# Side-chain edits in a minibinder for an NFACT RNA-binding domain

The target is an NFACT RNA-binding domain-containing protein from Bacilli.

Target sequence: MASDGKTIILVGRNNLQNDELTFKIAKKDELWFHAKDIPGSHVVITGNLNPSDEVKTDAAELAAYYSKARFSNLVQVDMIEAKKLNKPTGGKPGFVTYTGQKTLRVTPEEEKIKAMKLTD

Starting binder sequence: MESFLEELARVIARALDEFGKSPGEKEDREFTLAISKNGKVKFLEIDAPEFAKKFASEFGVKENPLELDKLDKKFKKKLAKKIEELIDQ

Predicted structure:
């Protein structure tokens, strides 16, 4: 999929975007990331069904960065295929349930992430 | 190369259409698009409706900006190329 070694990662920035990313944009076998048990963005690696550990770490760091644990060390980030997520009937926008995830521990390095951000 | 640009074209057109449906303040309607290569990440925070409007104006696209996924592949590749240029600067 990523023929030149580039991989696309999308991050929802609010609960409606999180729902749309997770249930309307993500393909069933694509990996989804979210900071465990705390408020935070949904993150999806798109277009690459077998991402390297480096790309998974990048996605997990973004999930931690766009979460309430943004300034914490060793943030737990869940990783799971989008097809294994459930949207409970009547649940709030952005709320999902799942089992069978793998959990990564990442520290979002603020200076590294600020350098990644392209500014105006 | 063409595979990446085709995937970016599909993903960004769909993302702009879906995220552009959310009304609100600029900070509440931006999404983040990142490209990871060799352990290096660069990302943009994109105001979906504003970006779609600017793209339509710049490239003479007369269709509703929130229907970008329906555009011919040629135009979607132009959209993806614009994003890639912003990421690579």
């Amino acid at each position: 999929m990523a023929s030149d070694g580039k991989t696309i990662i999308l991050v929802g920035r609010n609960n409606l975007q999180n729902d749309e990313l997770t249930f309307k944009i993500a393909k069933k076998d694509e990996l989804w990331f979210h900071a465990k048990d705390i408020p935070g963005s949904h993150v999806v690696i798109t277009g690459n069904l077998n991402p390297s550990d480096e790309v998974k770490t990048d996605a997990a760091e973004l999930a931690a960065y766009y979460s309430k644990a943004r300034f914490s060390n060793l943030v737990q980030v869940d990783m799971i295929e989008a097809k294994k997520l459930n949207k409970p009937t009547g649940g709030k926008p952005g709320f999902v349930t799942y089992t069978g995830q793998k959990t990564l521990r990442v520290t979002p390095e603020e200076e590294k992430i600020k350098a990644m951000k392209l500014t105006d | 190369m063409e595979s990446f640009l085709e995937e970016l074209a599909r993903v960004i057109a769909r993302a702009l259409d879906e995220f552009g449906k959310s009304p609100g303040e600029k900070e509440d309607r931006e999404f983040t698009l990142a490209i990871s290569k060799n352990g290096k990440v660069k990302f943009l925070e994109i105001d979906a409706p504003e970006f779609a409007k600017k793209f339509a104006s710049e490239f003479g696209v007369k269709e509703n900006p929130l229907e970008l996924d329906k555009l011919d592949k040629k135009f979607k590749k132009k959209l993806a190329k614009k994003i890639e240029e912003l990421i690579d600067q």

All structures and binding outcomes here are computed predictions, and none has been tested by experiment.

## V11S and L44Y

Binder V11, in the first helix, rests against target L10 and T46, while L44, in the second strand, touches target L118. In terms of predicted binding, V11S with L44Y is a large step backward from the starting design, which remains the baseline. The mutant cannot be placed reliably on the target. Serine may leave a nonpolar patch uncovered, or tyrosine may crowd its site.

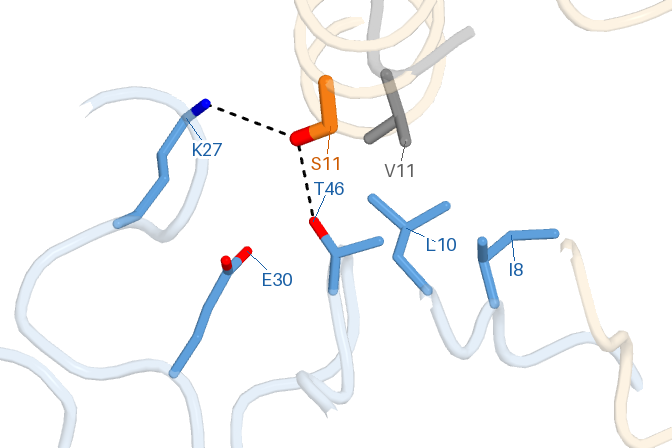
V11S near target I8, L10 and T46, with the old side chain gray, the new one orange and target residues blue. Throughout, dashed lines are the polar contacts of just the one model drawn; some don't hold up in repeat predictions, and the text doesn't count them.

## L33A and I35M

Both edits fall in the binder's first strand, where L33 contacts target L10 and I35 contacts target K6. Built from the baseline, this mutant is predicted to be much the weaker binder. No dependable bound arrangement emerges. Alanine removes most of a hydrophobic side chain and methionine gives up the β-branching that suits strands, so either could unsettle this segment.

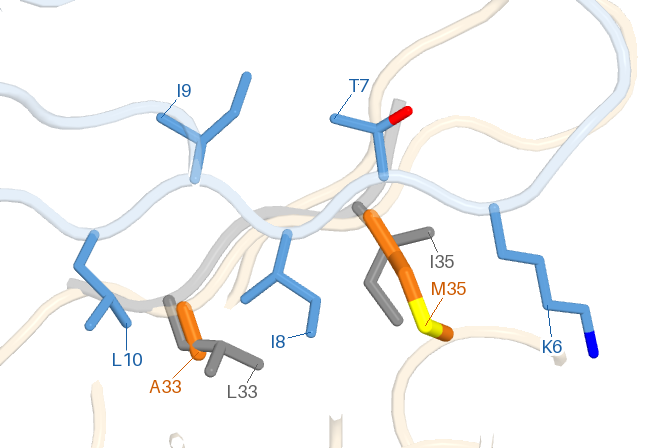
L33A and I35M beside target K6 through L10.

## E18Y and F43L

Binder E18, in the first helix, lies against target K24, I25 and the like-charged E20. F43, in the second strand, touches target L62, I113, M116 and K117. Versus the baseline, the mutant is probably the weaker binder, according to the prediction. Y18 keeps the same neighbors without the repulsion, but L43 loses L62, I113 and a backbone hydrogen bond to target L118. Binder T32 also parts from target Y66. These losses may outweigh the relief of charge.

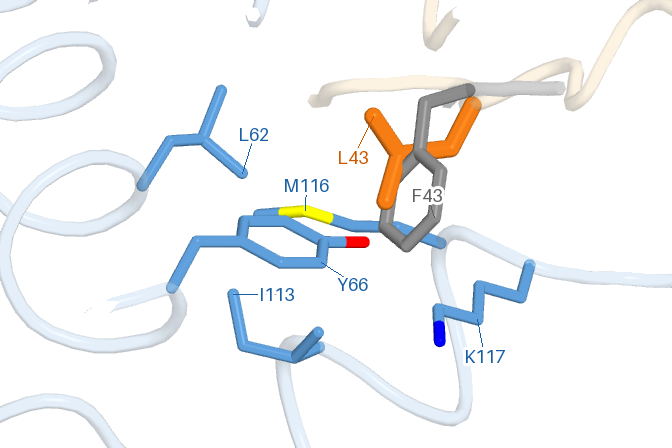
F43L among target L62, I113, M116 and K117.

## S3M and I35T

Binder S3, near the N-terminus, has no lasting target contact, and I35 leans on target K6. For predicted binding, S3M with I35T is a major setback from the baseline. M3 finds no partner, while T35 loses K6 and only grazes target T7 and I8. Threonine preserves β-branching, so a shortage of nonpolar bulk at position 35 is a plausible cause.

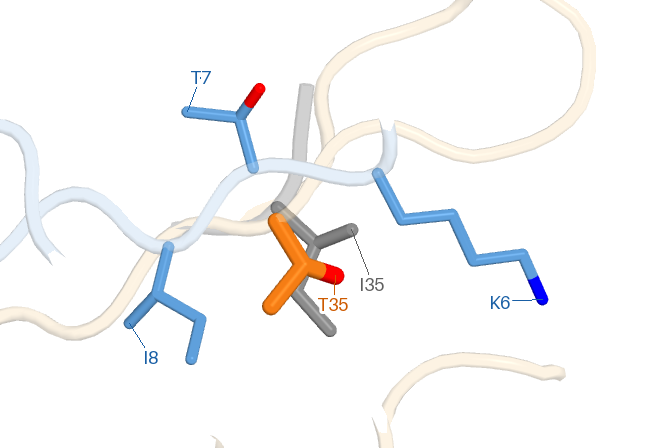
I35T beside target K6, T7 and I8.

## E7H and F43L

Binder E7, in the first helix, forms a salt bridge with target K27 and touches G47, while F43 reaches target L62 and I113. The mutant made from the baseline with these edits is modelled as the weaker binder. H7 trades the salt bridge for hydrogen bonds to target T46 and the G47 backbone. L43 again falls short of L62 and I113, and binder L33 loses target L10. Two weakened mutants now share F43L, which casts suspicion on it, though neither isolates it.

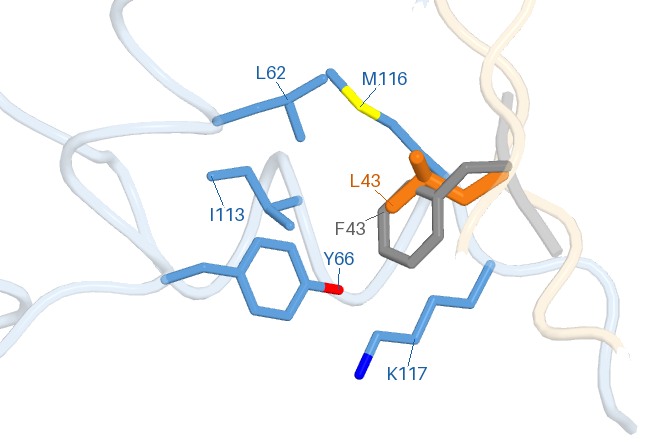
F43L with target L62, Y66, I113 and M116.

## E7S and F43I

The same binder positions change: E7, the partner of target K27, and F43, which spans target L62, I113, M116 and K117. Against the baseline, this mutant is expected to bind about equally well, and it is not adopted. S7 only skims the target, but binder E2 takes over the salt bridge to K27. I43 gives up L62 and I113 while retaining backbone hydrogen bonds to target M116 and L118. Neither E7 nor the aromatic ring appears indispensable.

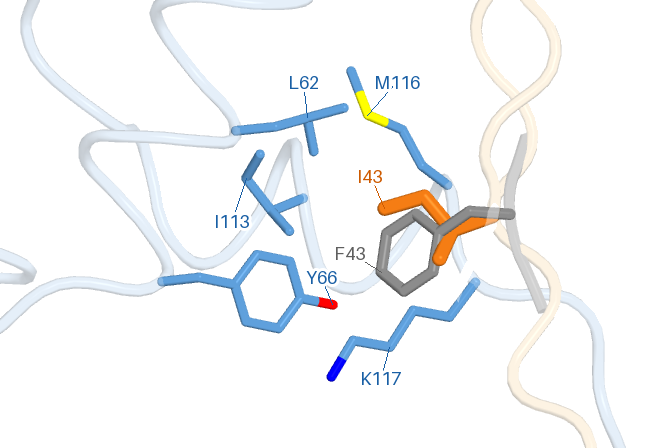
F43I with target L62, I113, M116 and K117.

## E18P and E84L

Binder E18 touches target E20, K24 and I25, and E84, in the third helix, forms a salt bridge with target K6. In predicted binding, this pair is a long step backward from the baseline. P18 retains only E20, neighboring binder F19 loses I25, and L84 scarcely reaches K6. Proline lacks the amide hydrogen that helical bonding needs, so it may distort the helix, with the lost salt bridge perhaps adding to the cost.

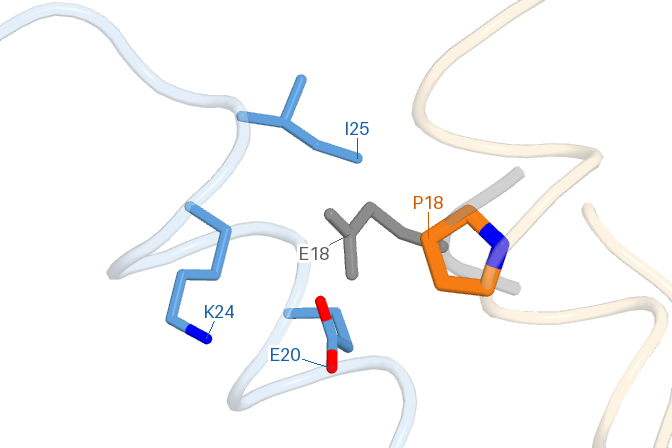
E18P facing target E20, K24 and I25.

## E2L and A15V

Binder E2 has no persistent target contact, and A15, in the first helix, lightly brushes target L10 and I25. Derived from the baseline, the mutant is computed to be the weaker binder. L2 merely grazes target K27, V15 makes no stable contact despite its added size, and binder F19 loses I25. Valine is less comfortable in a helix than alanine and may shift how this one sits.

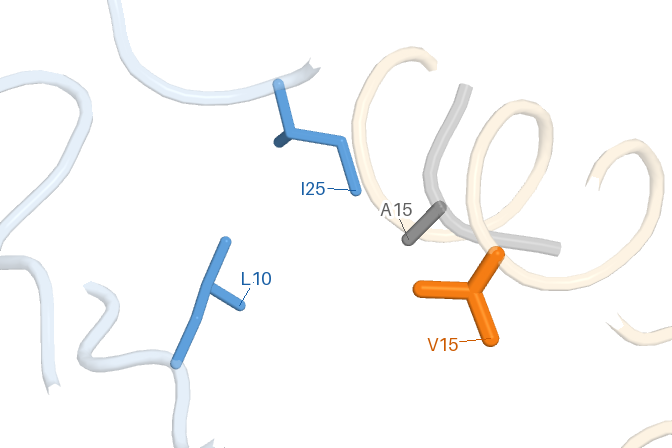
A15V near target L10 and I25.

## R14M and S36N

Binder R14, in the first helix, just reaches target K24 and I25. S36, in the first strand, pairs with the backbone of target T7 and hydrogen-bonds to D58. Relative to the baseline, the mutant is predicted to bind more weakly. M14 settles against I25, and N36 keeps the backbone pairing but exchanges the D58 bond for contact with target V55. Binder I35 loses target K6. Asparagine may fit this strand position less well than the smaller serine.

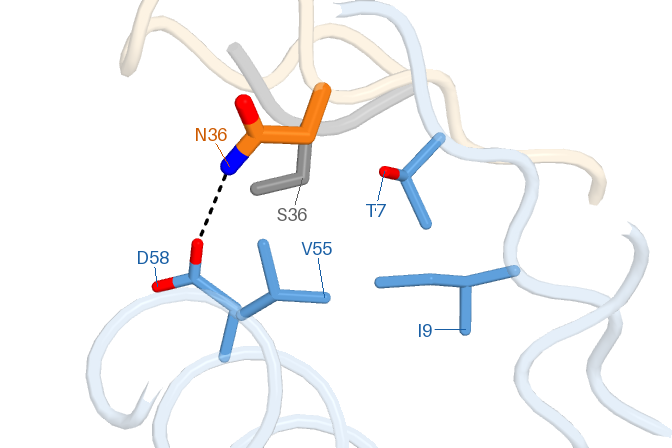
S36N among target T7, V55 and D58.

## E18D and F31T

Binder E18 extends to target E20, K24 and I25, while F31, in the first strand, covers target L10. For modelled binding, E18D with F31T is a severe loss from the baseline. The shorter D18 keeps the unfavorable charge beside E20 yet misses K24 and I25, and T31 no longer holds the target. Both edits withdraw surface from the interface, which probably explains the decline.

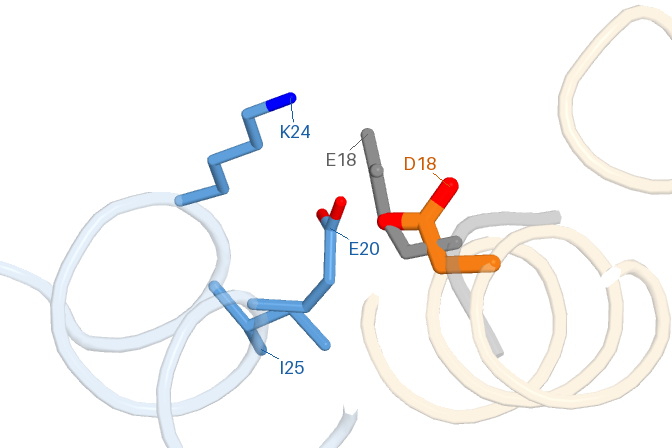
E18D facing target E20, K24 and I25.

## S3Y and V41M

Binder S3 makes no consistent contact, and V41, in the second strand, touches target D58 and M116. Built on the baseline, this mutant is predicted to be neither stronger nor weaker, and it is set aside. Y3 reaches target G47 and L49, and M41 adds target L62. Meanwhile binder S36 loses its bond to D58, and I35 loses target K6. Gains and losses may cancel.

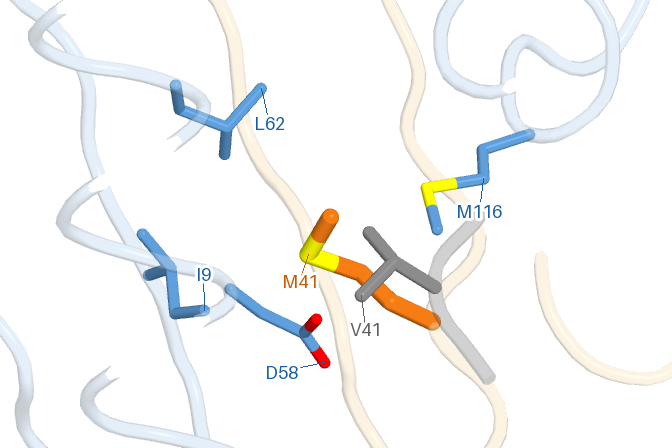
V41M among target D58, L62 and M116.

## A15E and R29Y

Binder A15 sits at the edge of target L10 and I25, and loop residue R29 hydrogen-bonds through its backbone to target Q17. Versus the baseline, the mutant is expected to be a far weaker binder. Its position on the target is too uncertain to assign contacts. A carboxylate beside two hydrophobic residues would be costly to bury, although tyrosine could also disturb the loop.

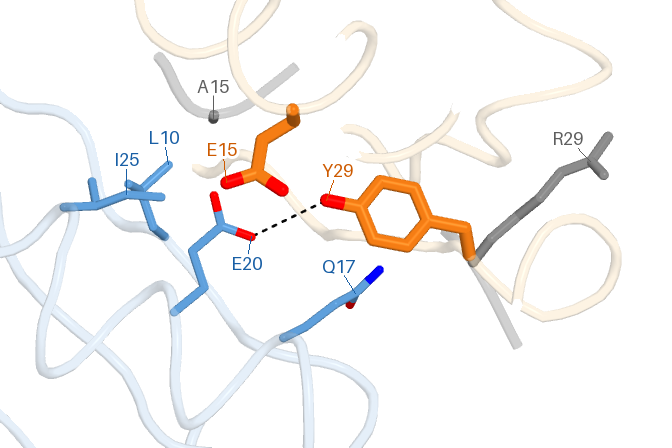
A15E and R29Y near target L10, Q17, E20 and I25.

## D28E and V41I

Binder loop residue D28 makes a backbone hydrogen bond to target N14, and V41 contacts target D58 and M116. In predicted binding, these edits are neither a gain nor a loss, so the baseline stands. E28 preserves the bond, as expected for a main-chain interaction. I41 adds target L62, as methionine did, again with no evident benefit.

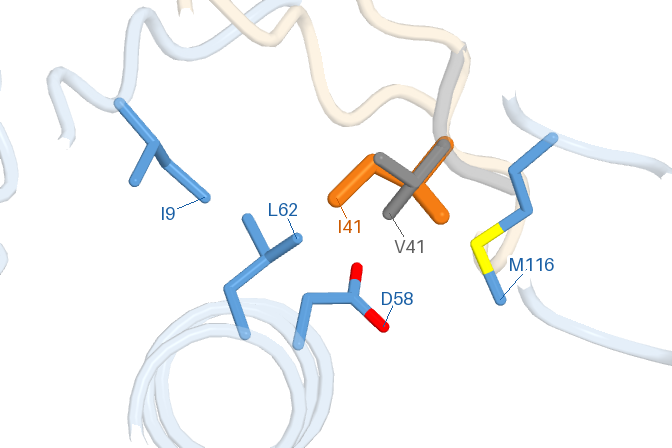
V41I among target D58, L62 and M116.

## S22V and K37D

Binder S22, in the loop after the first helix, grazes target L16, and K37, at the end of the first strand, lies against target K6. Made from the baseline, this mutant is predicted to be the stronger binder, and it becomes the new baseline. V22 nestles against target L16 and E20, D37 stays beside K6, and binder R14 closes on target I25. Valine offers leucine a nonpolar partner, while aspartate replaces a like charge near K6 with an opposite one, though no salt bridge appears. Either edit or both may be responsible.

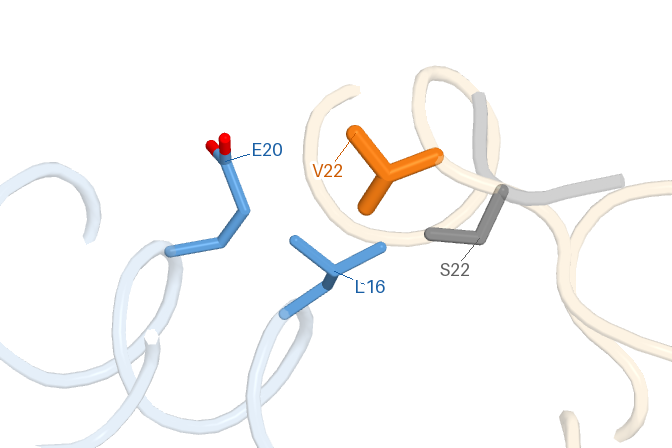
S22V beside target L16 and E20.

## M1W and F43I

In the baseline, now carrying V22 and D37, binder M1 has no regular target contact, and F43 touches target M116 and K117. By comparison, the mutant is predicted to bind much more weakly. W1 only brushes target D4, while I43 keeps both neighbors and adds a backbone bond to target L118. Binder T32 loses target Y66, but it also did so in the neutral mutant containing F43I. The contacts do not explain so large a drop.

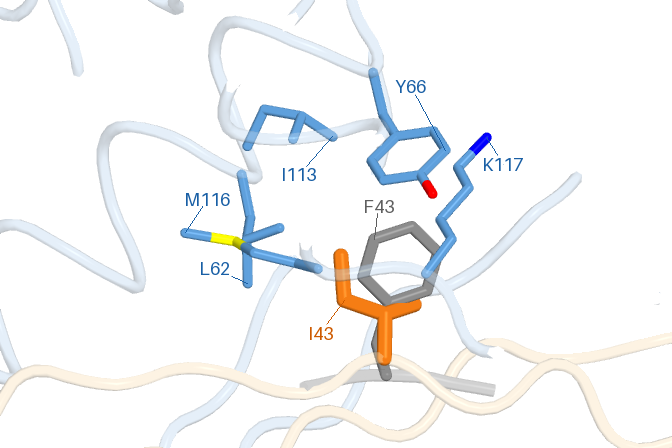
F43I near target Y66, M116 and K117.

## R14K and E30M

Binder R14 now touches target I25 and hydrogen-bonds to the K24 backbone, while loop residue E30 has only slight contact with target R13 and Q17. For computed binding, this pair is level with the baseline and is not carried forward. K14 keeps I25 but drops the hydrogen bond, and M30 makes a backbone bond to Q17. Both sites seem to tolerate another long, flexible side chain.

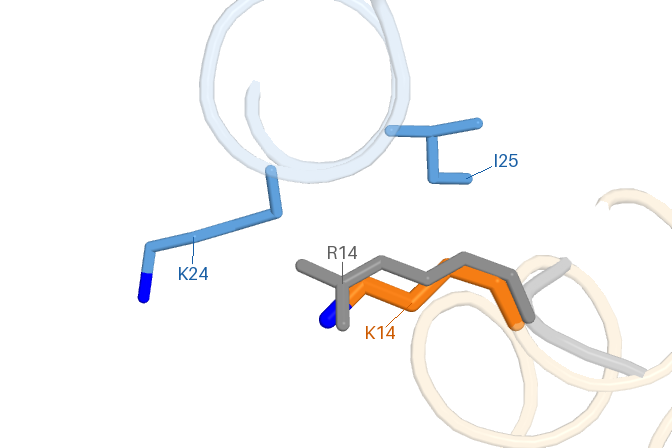
R14K beside target K24 and I25.

## F4Y and L33K

Binder F4, in the first helix, lies over target K6 and I8, and L33 meets target L10. Constructed from the baseline, the mutant is predicted to be the weaker binder by a wide margin. As with the mutant containing L33A, no trustworthy complex results. Lysine brings charge to a hydrophobic contact, supporting the inference that position 33 needs nonpolar bulk, although the hydroxyl of Y4 may also interfere.

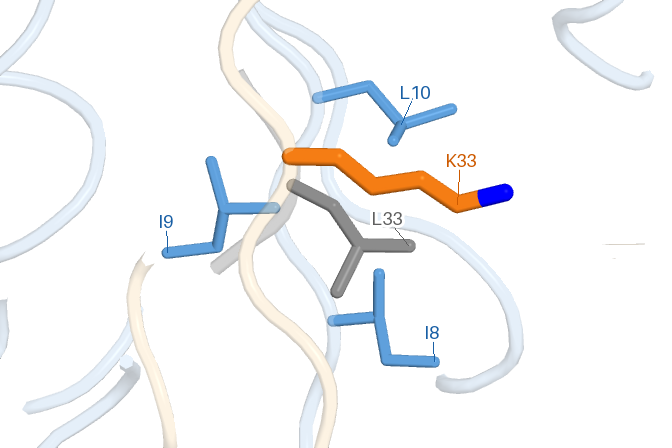
L33K beside target I8, I9 and L10.

## A34Q and E45R

Binder A34, in the first strand, pairs with the backbone of target I9. E45, in the second, forms salt bridges with target R13 and K117 and a hydrogen bond to Y66. Versus the baseline, the mutant is modelled as a much poorer binder. Q34 keeps the pairing and presses against target I9 and L62, while R45 retains only a contact with K117. Reversing the charge between two basic residues is the likeliest cause, though polar glutamine may also suit its hydrophobic neighbors poorly.

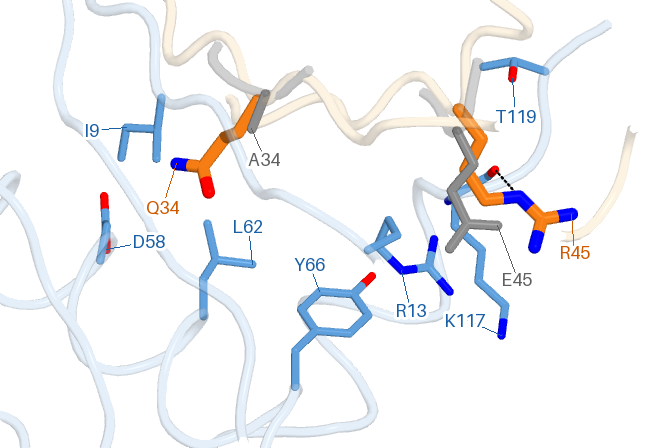
A34Q and E45R among target I9, R13, L62, Y66 and K117.

## V11I and F43S

Binder V11 now contacts target I8 and L10, while F43 touches target M116 and K117 and pairs with the M116 backbone. In terms of predicted binding, V11I with F43S is an improvement over the baseline and replaces it. I11 extends to target T46, and binder L33 gains target I8. S43 keeps only the backbone bond, and the binder's T32 and E84 lose target Y66 and K6, respectively. Fuller packing around I8 and L10 may account for the gain, but the serine could contribute too.

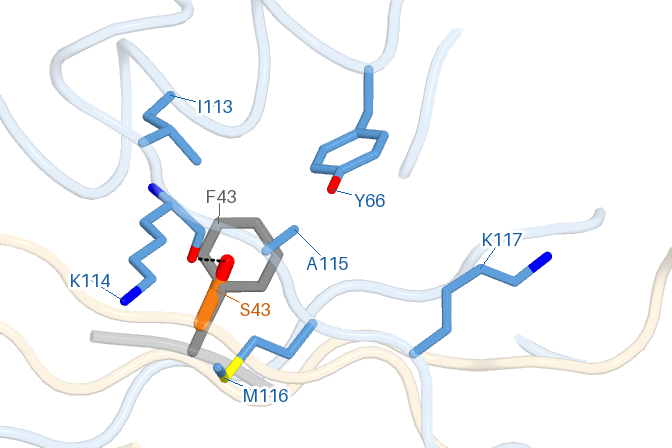
F43S near target I113, M116 and K117.

## The resulting design

The best design overall carries V11I, S22V, K37D and F43S. It is predicted to bind better than the starting design, with a confidently modelled interface.

Final binder sequence: MESFLEELARIIARALDEFGKVPGEKEDREFTLAISDNGKVKSLEIDAPEFAKKFASEFGVKENPLELDKLDKKFKKKLAKKIEELIDQ

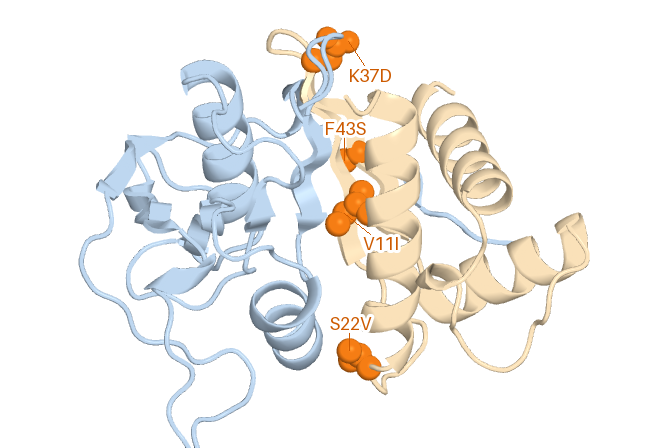
The whole final complex, with the target pale blue, the binder pale orange and the side chains that differ from the start as orange spheres.

## What the target wants from a binder

The predictions favor backbone pairing along two target segments: binder T32, A34 and S36 with target V11, I9 and T7, and binder S43 and E45 with target M116 and L118. Beside the first pairing, target I8 and L10 call for hydrophobic side chains, supplied by binder F4, L8, I11, F31 and L33, with I35 against target K6. Binder F19 and V22 extend the nonpolar cover to target L16, L21 and I25.

Polar groups are favored at selected sites: an acid at binder position 45 near target R13, a small hydrogen-bonding residue at 36 near target D58, and perhaps an acid at 37 near target K6. Position 43 needs no aromatic ring, and enlarging 41 shows no predicted benefit.

Because every edit came paired with another, the cautions are inferences. The predictions argue against shrinking or adding polarity to binder positions 11, 31, 33 and 35, enlarging A15, placing proline or a shorter acid at 18, and putting a positive charge at 45.